# Side-chain swaps in a minibinder against an oomycete protein-disulfide reductase

The target was a protein-disulfide reductase from Oomycota.

Target sequence: MTLLEKLLGSTLVSRRGQVPTDQALENKSVVGLYFTASTCHPCQAFTPILATVYRNMSLAAYKSLAMKDQMDVVLVSMDRDEFAFRDYLLQTPFLAVPFQRRQVAQDLWKRYDVKKIPTLIFVNEHGDEIERDGRRFIENHYMDVPTIWQHLDMRQQREEMP

Starting minibinder: MTLEELKEYIDDMLKKAGYSEEQTDLVVENVGDMAKIMGVKSPKQLNRLYKLIKKFSKKIPKGFPPYDINMKIAKKIKEALNE

Co-folded model of the target and the binder:
């Protein structure tokens, strides 16, 4: 069990249901922690951009660039209504901290010193920040998936090569 | 051509090319999200999607399946707009 898996809790959810965190993040070297809420207007503008990047990284061509260790995204929702949370999750391809695990979400806010939403922080399997300003980076490059991955991969490698 | 008709074309084209249903859904969902970003609500506004796809393809290495997929989608949109 990695440090990141301990921080996220034992179970994640997606639009397809619940999944053990260690299974969901198997072979994921980069995880985007996406602090968001369904009612947040700037989040509504950013979420489809992030979803597009995520899906492009999942396509077979990007797998041929060894993107098998590609990014996954975990929503950390501030939604206060479970139906709003579930409706939001159904509209995305992302993983999420389960709605009932409010303490996990609060602890992630504190650990990463999150001040506002939307906030996207890319972390490695140890929970170390690779790119703290993920929202701006994604917005500036969102259709250039090879550049995004190269940037995140290089930062991850430097953090692992002391 | 409506956005839904375009999505049906993409689904059929990718399945015939041997992509899985999961992979096909990802591409169709991307087109839907790109259309939302560009405010595509009518067939004539597919031109906005065409331009976006052409712009992105400049940043995708030739020979990668996303490049080839984007070229087929762009070609289909252009044909529909010229009819």
């Amino acid at each position: 069990m990695t440090l990141l898996e301990k921080l996220l809790g034992s179970t994640l959810v997606s639009r397809r249901g619940q999944v053990p965190t260690d299974q969901a993040l198997e072979n994921k070297s980069v995880v985007g922690l996406y602090f968001t809420a369904s009612t947040c207007h700037p989040c509504q503008a950013f979420t489809p951009i992030l979803a597009t990047v995520y899906r492009n990284m999942s396509l077979a061509a990007y797998k041929s660039l060894a993107m098998k260790d590609q990014m996954d995204v975990v929503l950390v929702s501030m939604d206060r209504d479970e139906f709003a949370f579930r409706d939001y999750l159904l509209q995305t391809p992302f993983l999420a901290v389960p709605f009932q695990r409010r303490q996990v979400a609060q602890d992630l806010w504190k650990r990463y010193d999150v001040k506002k939403i939307p906030t996207l922080i890319f972390v490695n399997e140890h929970g170390d920040e690779i790119e703290r300003d993920g929202r701006r980076f994604i917005e500036n490059h969102y259709m250039d998936v090879p550049t995004i991955w190269q940037h995140l991969d290089m930062r991850q490698q430097r953090e692992e090569m002391p | 051509m409506t956005l839904e008709e375009l999505k049906e074309y993409i689904d059929d084209m990718l399945k015939k090319a041997g992509y899985s249903e999961e992979q096909t859904d990802l591409v169709v969902e991307n087109v839907g999200d790109m259309a939302k970003i560009m405010g595509v609500k009518s067939p004539k506004q597919l031109n906005r999607l065409y331009k976006l796809i052409k712009k992105f393809s400049k940043k995708i290495p030739k020979g990668f399946p996303p490049y080839d997929i984007n070229m087929k989608i762009a070609k289909k949109i252009k044909e529909a707009l010229n009819e």

All structures and outcomes described here were predicted by computation, and none was measured in an experiment.

## Round 1: I37G

The swap I37G, in the binder's second helix, was predicted to impair binding relative to the starting design. Ile37 had rested against the target's Pro48 and Ile49, a nonpolar patch suited to a branched hydrocarbon side chain. With glycine there, the binder could not be placed reliably on the target. Glycine offers no side chain to cover the patch and also tends to loosen helices, so either effect may have contributed. The starting design remained the template, the best design so far and the basis for the next swap.

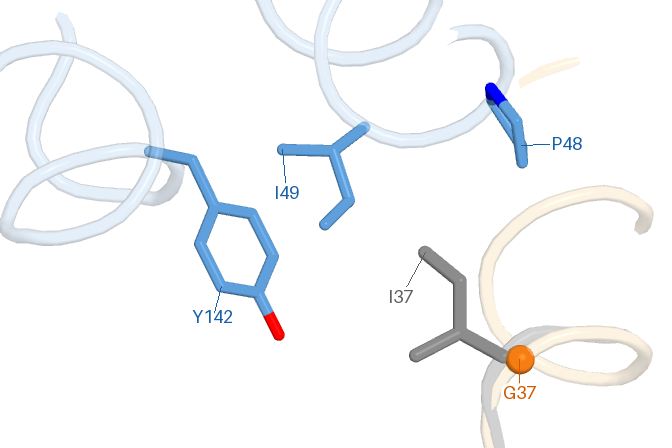
I37G overlaid on the earlier design's pose, with the old side chain in gray, the new residue in orange and the target's Pro48, Ile49 and Tyr142 in blue. Each close-up shows one of several predicted models, with close polar atoms joined by dashes; a bond that most other predictions lack is treated as absent in the text.

## Round 2: I37T and K59H

Together, I37T and K59H were expected to hurt. Threonine put a shorter, partly polar group where Ile37 had met the target's Pro48 and Ile49. In the binder's third helix, histidine, which is mostly uncharged at neutral pH, replaced a lysine that had formed a salt bridge with the target's Asp144. No dependable arrangement of the complex emerged, and the cost could not be divided between the swaps.

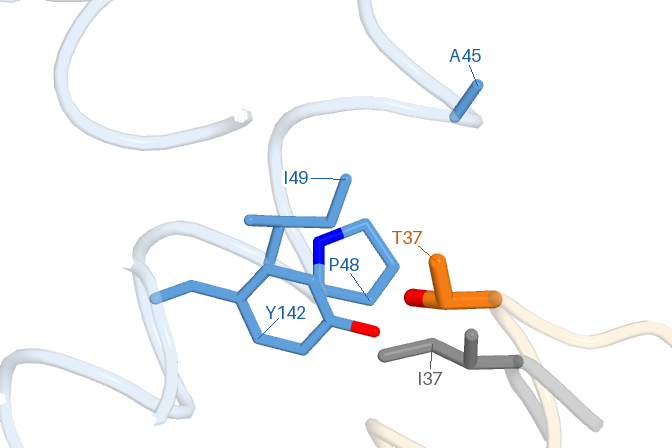
I37T beside the target's Ala45, Pro48, Ile49 and Tyr142.

## Round 3: D25E and K59F

The pairing of D25E with K59F was predicted to improve binding. In the binder's second helix, Asp25 had lacked a steady partner, whereas the longer Glu25 reached the target's Arg15 and Arg16 to form salt bridges. Binder position 59 gave up its charge pairing with the target's Asp144, but Phe59 lay against both that residue and Met143, and its backbone made a hydrogen bond to the target's Tyr62. The acid's extra reach, the ring's nonpolar contact or both could explain the gain. Both swaps entered the template.

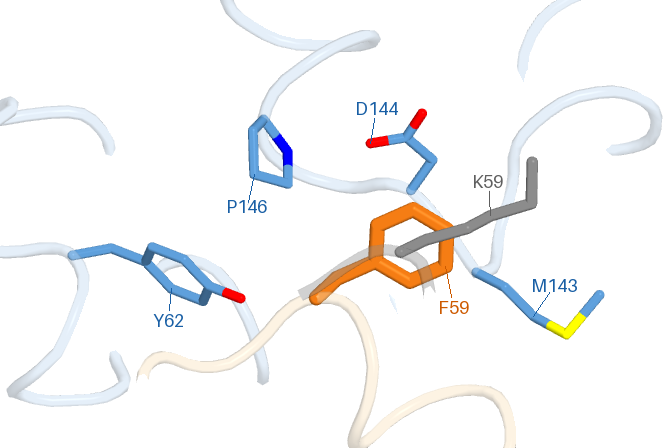
K59F among the target's Tyr62, Met143, Asp144 and Pro146.

## Round 4: E29W and D33Y

For E29W with D33Y, the predicted effect was strongly negative. These acids sat a turn apart on the binder's second helix, where Glu29 had paired with the target's Arg15 and Arg55, and Asp33 had paired with Arg55 while touching Pro48. The variant had no trustworthy bound structure. Bulky, neutral rings were probably poor substitutes for carboxylates opposite this positively charged surface.

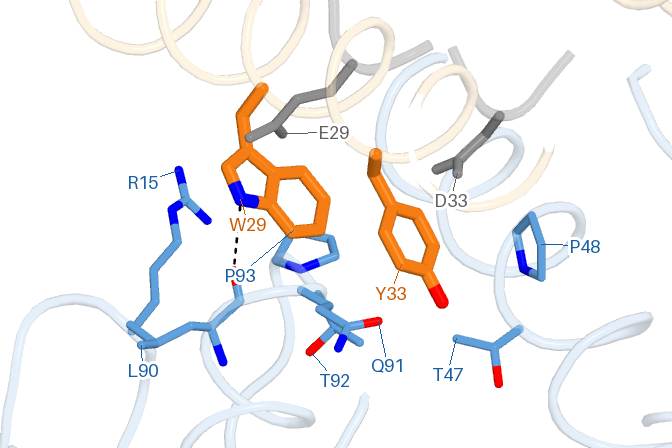
E29W and D33Y with target residues including Arg15, Pro48, Leu90 and Gln91.

## Round 5: F56V and P66D

F56V combined with P66D was heavily disfavored by the calculation. Phe56, in the binder's third helix, had nestled among the target's Thr52, Tyr142 and Met143, while Pro66, in the fourth, had touched the target's Leu59 and Ala61. The variant's placement was too uncertain to reveal new contacts. Valine may have been too short for the first site, and aspartate too polar for the second.

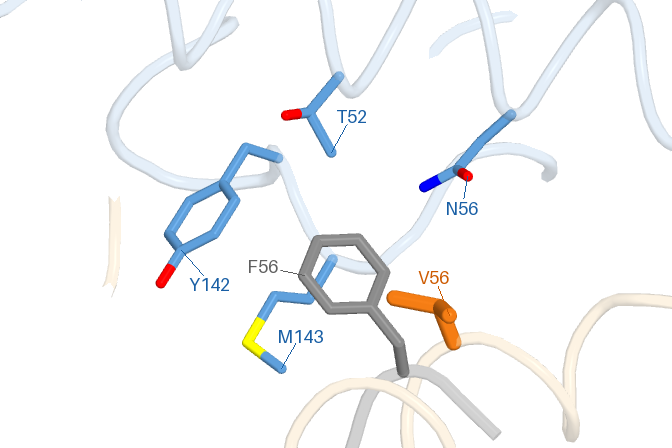
F56V with the target's Thr52, Asn56, Tyr142 and Met143.

## Round 6: E29Y and N30D

Making E29Y and N30D together was expected to hurt considerably. Tyrosine removed the charge through which binder Glu29 had engaged the target's Arg15 and Arg55. Next door, Asn30 had contacted the target's Thr52 and hydrogen-bonded to its Arg55 and Asn56. Aspartate has nearly the same shape but lacks the amide's ability to donate hydrogen bonds. Either loss could have mattered, and the calculation settled on no clear binding mode.

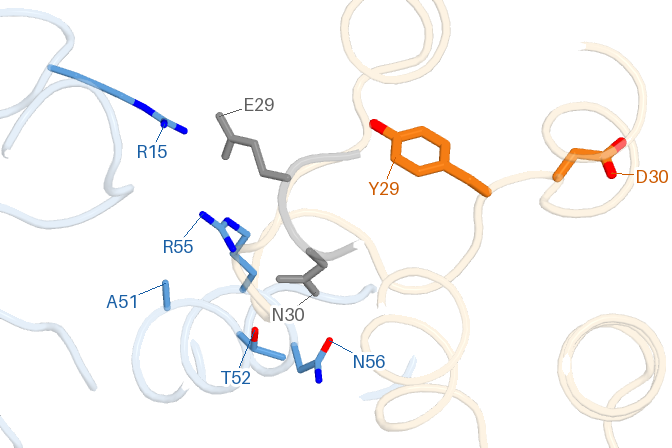
N30D and E29Y superimposed on the earlier design's pose, near the target's Arg15, Thr52, Arg55 and Asn56.

## Round 7: E25D and F59Y

E25D with F59Y had a negative predicted effect. Shortened to aspartate again, binder residue 25 lost its salt bridges to the target's Arg15 and Arg16. Binder Tyr59 stayed against the target's Met143 and Asp144, but without the backbone hydrogen bond to Tyr62. The result was consistent with a benefit from the longer acid, although the added hydroxyl could also have been responsible.

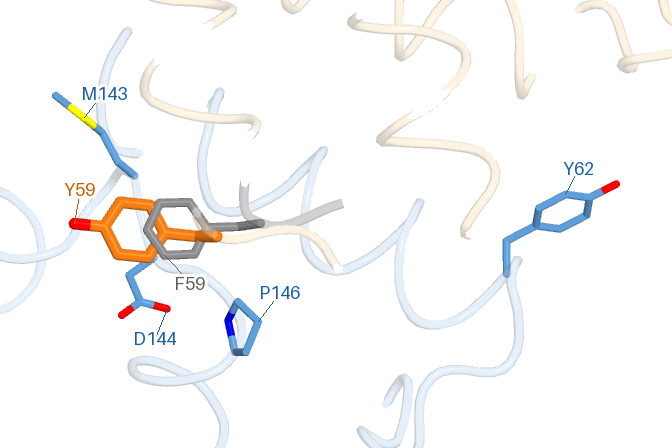
F59Y next to the target's Tyr62, Met143, Asp144 and Pro146.

## Round 8: F59R

On its own, F59R was predicted to impair binding. Arginine restored a salt bridge to the target's Asp144, but the contact with Met143 and the hydrogen bond to Tyr62 disappeared. The trade suggested that covering the methionine was worth more here than pairing charges, perhaps because water competes well for surface ions. The template kept Phe59.

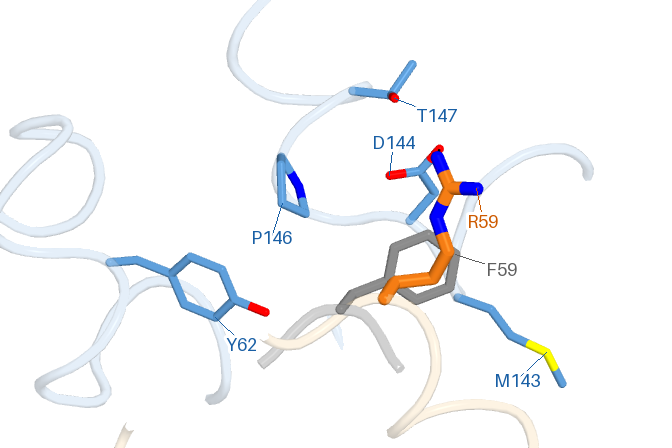
F59R alongside the target's Tyr62, Met143, Asp144, Pro146 and Thr147.

## Round 9: I37S

I37S was strongly disfavored by the calculation. Small, polar serine replaced the hydrocarbon that had covered the target's Pro48 and Ile49, and no convincing complex was obtained. Taken with the glycine and threonine variants, this pointed to a need for nonpolar bulk at binder position 37. The contacts did not explain why the penalty was larger than glycine's had been on the earlier template.

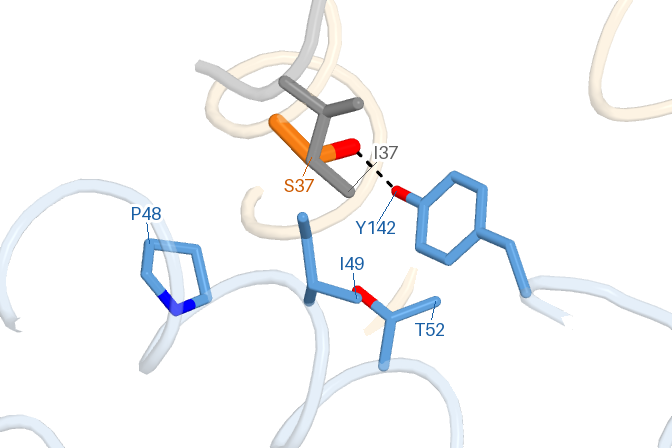
I37S near the target's Pro48, Ile49, Thr52 and Tyr142.

## Round 10: F56A

The single swap F56A was expected to hurt. Alanine still touched the target's Met143 but fell short of Thr52 and Tyr142, which the ring had reached. Elsewhere, binder Leu26 gained contact with target Leu59, and binder Pro66 parted from target Ala61. An underfilled space at position 56 was the likeliest cause of the decline.

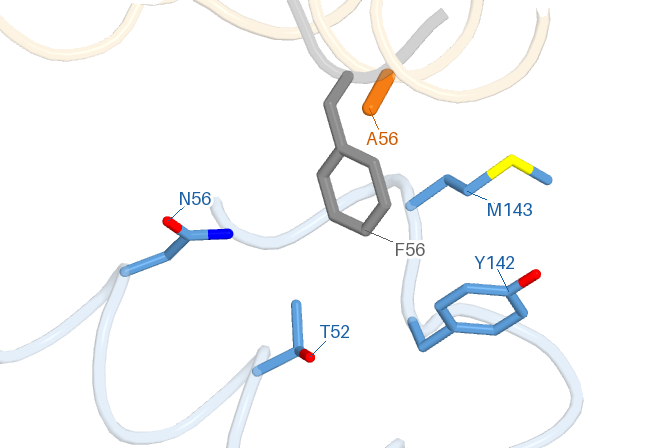
F56A and the target's Thr52, Asn56, Tyr142 and Met143.

## Round 11: E25W and D33S

E25W plus D33S was predicted to impair binding severely. Binder Glu25 had formed salt bridges with the target's Arg15 and Arg16, and binder Asp33 with its Arg55. Neither tryptophan nor serine could supply that charge, and the binder's position became uncertain. As in round 4, stripping acids from the second helix appeared costly, though neither swap was tested alone.

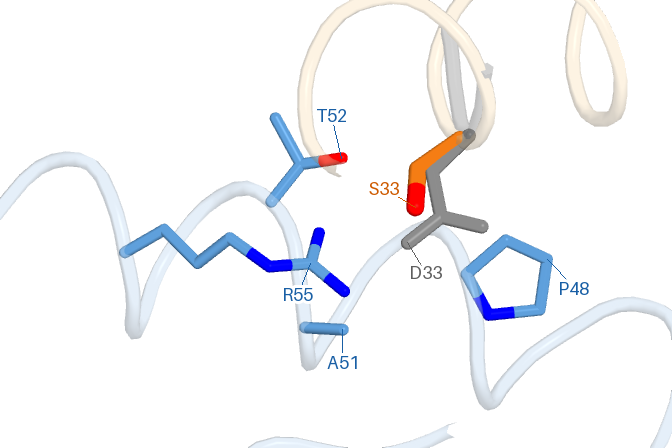
D33S laid over the earlier design's pose, with the target's Pro48, Ala51, Thr52 and Arg55.

## Round 12: F64E

For F64E, the predicted effect was positive. This residue lay in the loop between the binder's third and fourth helices, and it touched the target's Ala61 both before and after the swap, so the contacts did not account for the gain. Glutamate may simply have been more comfortable than a large hydrophobic ring in a loop near water. Glu64 was carried into the template.

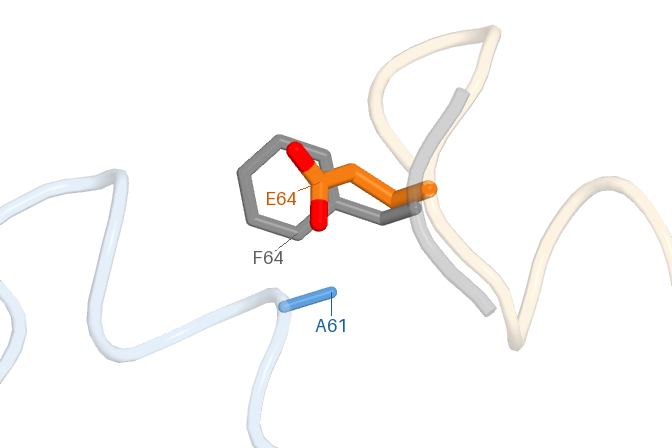
F64E beside the target's Ala61.

## Round 13: F56Y

F56Y was disfavored by the calculation. Tyrosine preserved the contacts with the target's Thr52, Tyr142 and Met143, and even added a hydrogen bond to the backbone of Tyr142. Such a bond need not be a net gain, because a hydroxyl must shed water and find room before making it. Those costs may have prevailed in this largely nonpolar site.

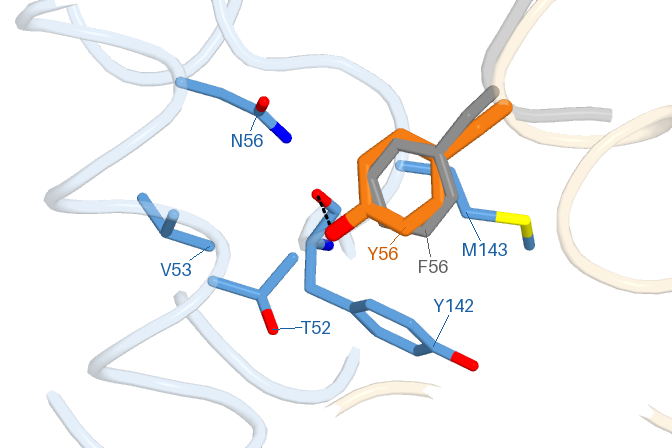
F56Y among the target's Thr52, Val53, Asn56, Tyr142 and Met143.

## Round 14: E29Y and K36L

E29Y together with K36L was expected to hurt badly. In the template's second helix, Glu29 had bridged the target's Arg15 and Arg55, and Lys36 had leaned on the target's Pro48. The variant could not be positioned with any assurance. Every design with an aromatic residue at binder position 29 had now fared much worse, which implicated the lost acid, although each had also carried another swap.

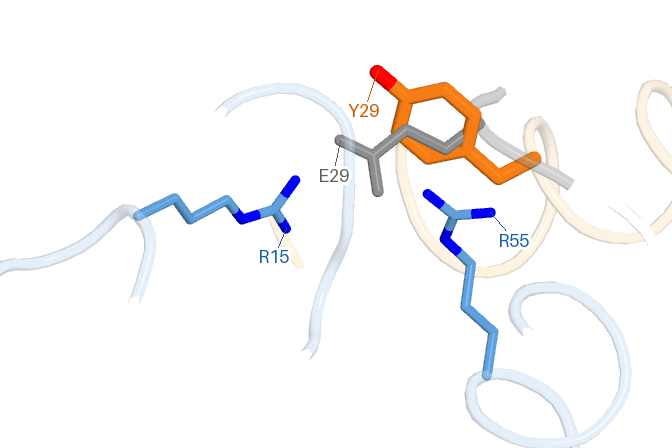
E29Y with the target's Arg15 and Arg55.

## Round 15: N30L and F59K

The predicted effect of N30L with F59K was negative. Binder Leu30 fitted against the target's Thr52, Arg55 and Asn56 but could not reproduce asparagine's hydrogen bonds. Binder Lys59 regained the salt bridge to the target's Asp144 while losing Met143, much as arginine had. A new contact between binder Leu26 and target Leu59 evidently did not compensate, and either swap could have contributed to the loss.

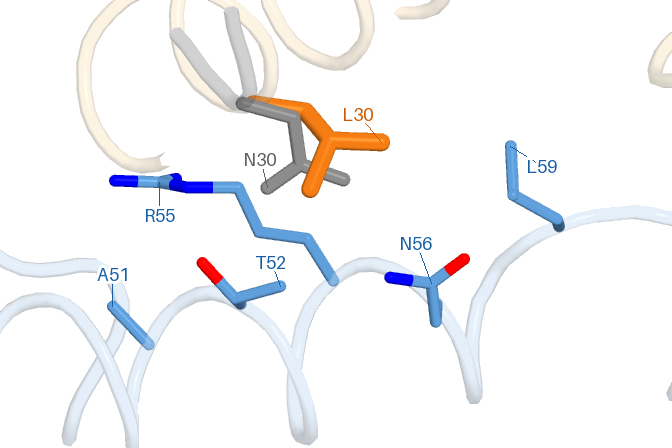
N30L near the target's Ala51, Thr52, Arg55, Asn56 and Leu59.

## Round 16: F56M and P66I

F56M and P66I together were predicted to improve binding greatly. Binder Met56 retained contact with the target's Thr52 and Met143 while releasing Tyr142. Binder Ile66 stayed against the target's Leu59 and met Ala60 in place of Ala61. In addition, the binder's Leu26 and Val27 closed onto target Leu59, and its Glu64 formed a hydrogen bond to the backbone of target Ala61.

Flexible methionine may have let the helices settle more closely, while isoleucine may have completed a hydrophobic cluster around Leu59. Neither could be credited separately, and both joined the template.

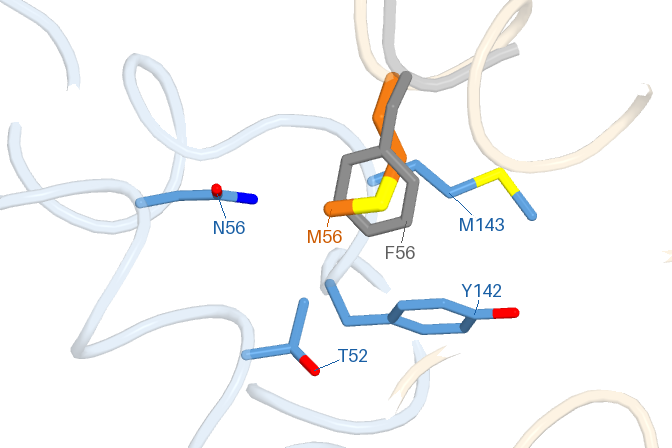
F56M next to the target's Thr52, Asn56, Tyr142 and Met143.

## Round 17: N30M and L52F

N30M with L52F was sharply disfavored by the calculation. Binder Met30 lay along the target's Arg55, Asn56 and Leu59, without asparagine's hydrogen bonds or its contact with Thr52. In the binder's third helix, Phe52 touched the target's Tyr142 and Met143, as leucine had.

Other contacts shifted as well. Binder Met56 left target Thr52, binder Glu64 lost its hydrogen bond, binder Ile66 moved from target Ala60 to Ala61, and binder Leu26 met target Ser58. The larger side chains may have disturbed the overall fit, compounding the loss of the polar anchor. Neither swap was kept.

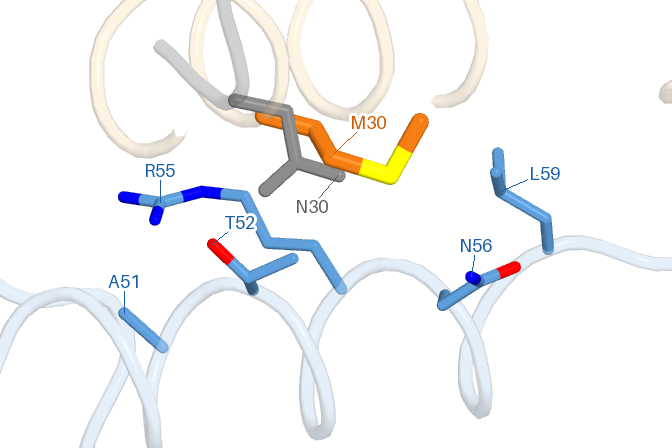
N30M alongside the target's Ala51, Thr52, Arg55, Asn56 and Leu59.

## The final design and the target's preferences

The best design was the template from round 16. It carried D25E, F56M, K59F, F64E and P66I, had a confidently modelled interface, and was predicted to bind far better than the start.

Final sequence: MTLEELKEYIDDMLKKAGYSEEQTELVVENVGDMAKIMGVKSPKQLNRLYKLIKKMSKFIPKGEPIYDINMKIAKKIKEALNE

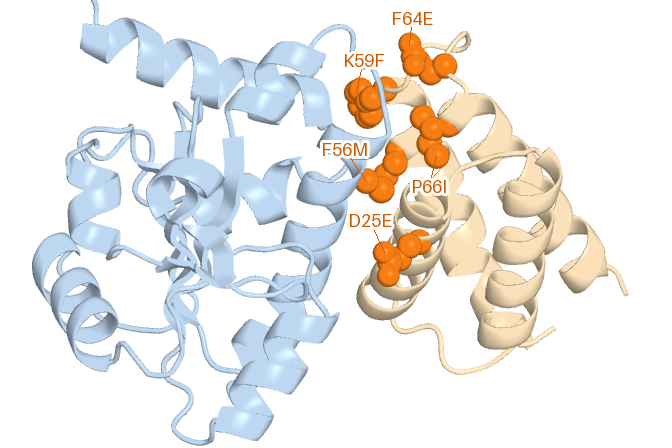
The whole final complex, with the target in pale blue, the binder in pale orange and side chains that differ from the start as orange spheres.

On the binder's second helix, the predictions favored acids at positions 29 and 33, facing the target's Arg15 and Arg55 region, and asparagine at 30 to hydrogen-bond with the target's Arg55 and Asn56. The case for binder Glu25 was less certain, since it was never changed alone and its salt bridges were absent from the final model.

Around this polar center, the calculation preferred nonpolar side chains. Binder Ile37 covered the target's Pro48 and Ile49; binder Leu52, Met56 and Phe59 surrounded target Met143; and binder Leu26, Val27 and Ile66 gathered around target Leu59. Met56 and Ile66 were supported only as a pair. At binder loop position 64, glutamate was preferred to phenylalanine.

Single swaps in the binder argued against glycine or serine at 37, alanine or tyrosine at 56, and arginine at 59. Paired swaps also cautioned against removing the acids at 29 and 33 or replacing Asn30. Overall, the predictions favored keeping the target's arginines paired and its hydrophobic patches covered, and an added hydrogen bond or salt bridge beside those patches was not enough to make a better design.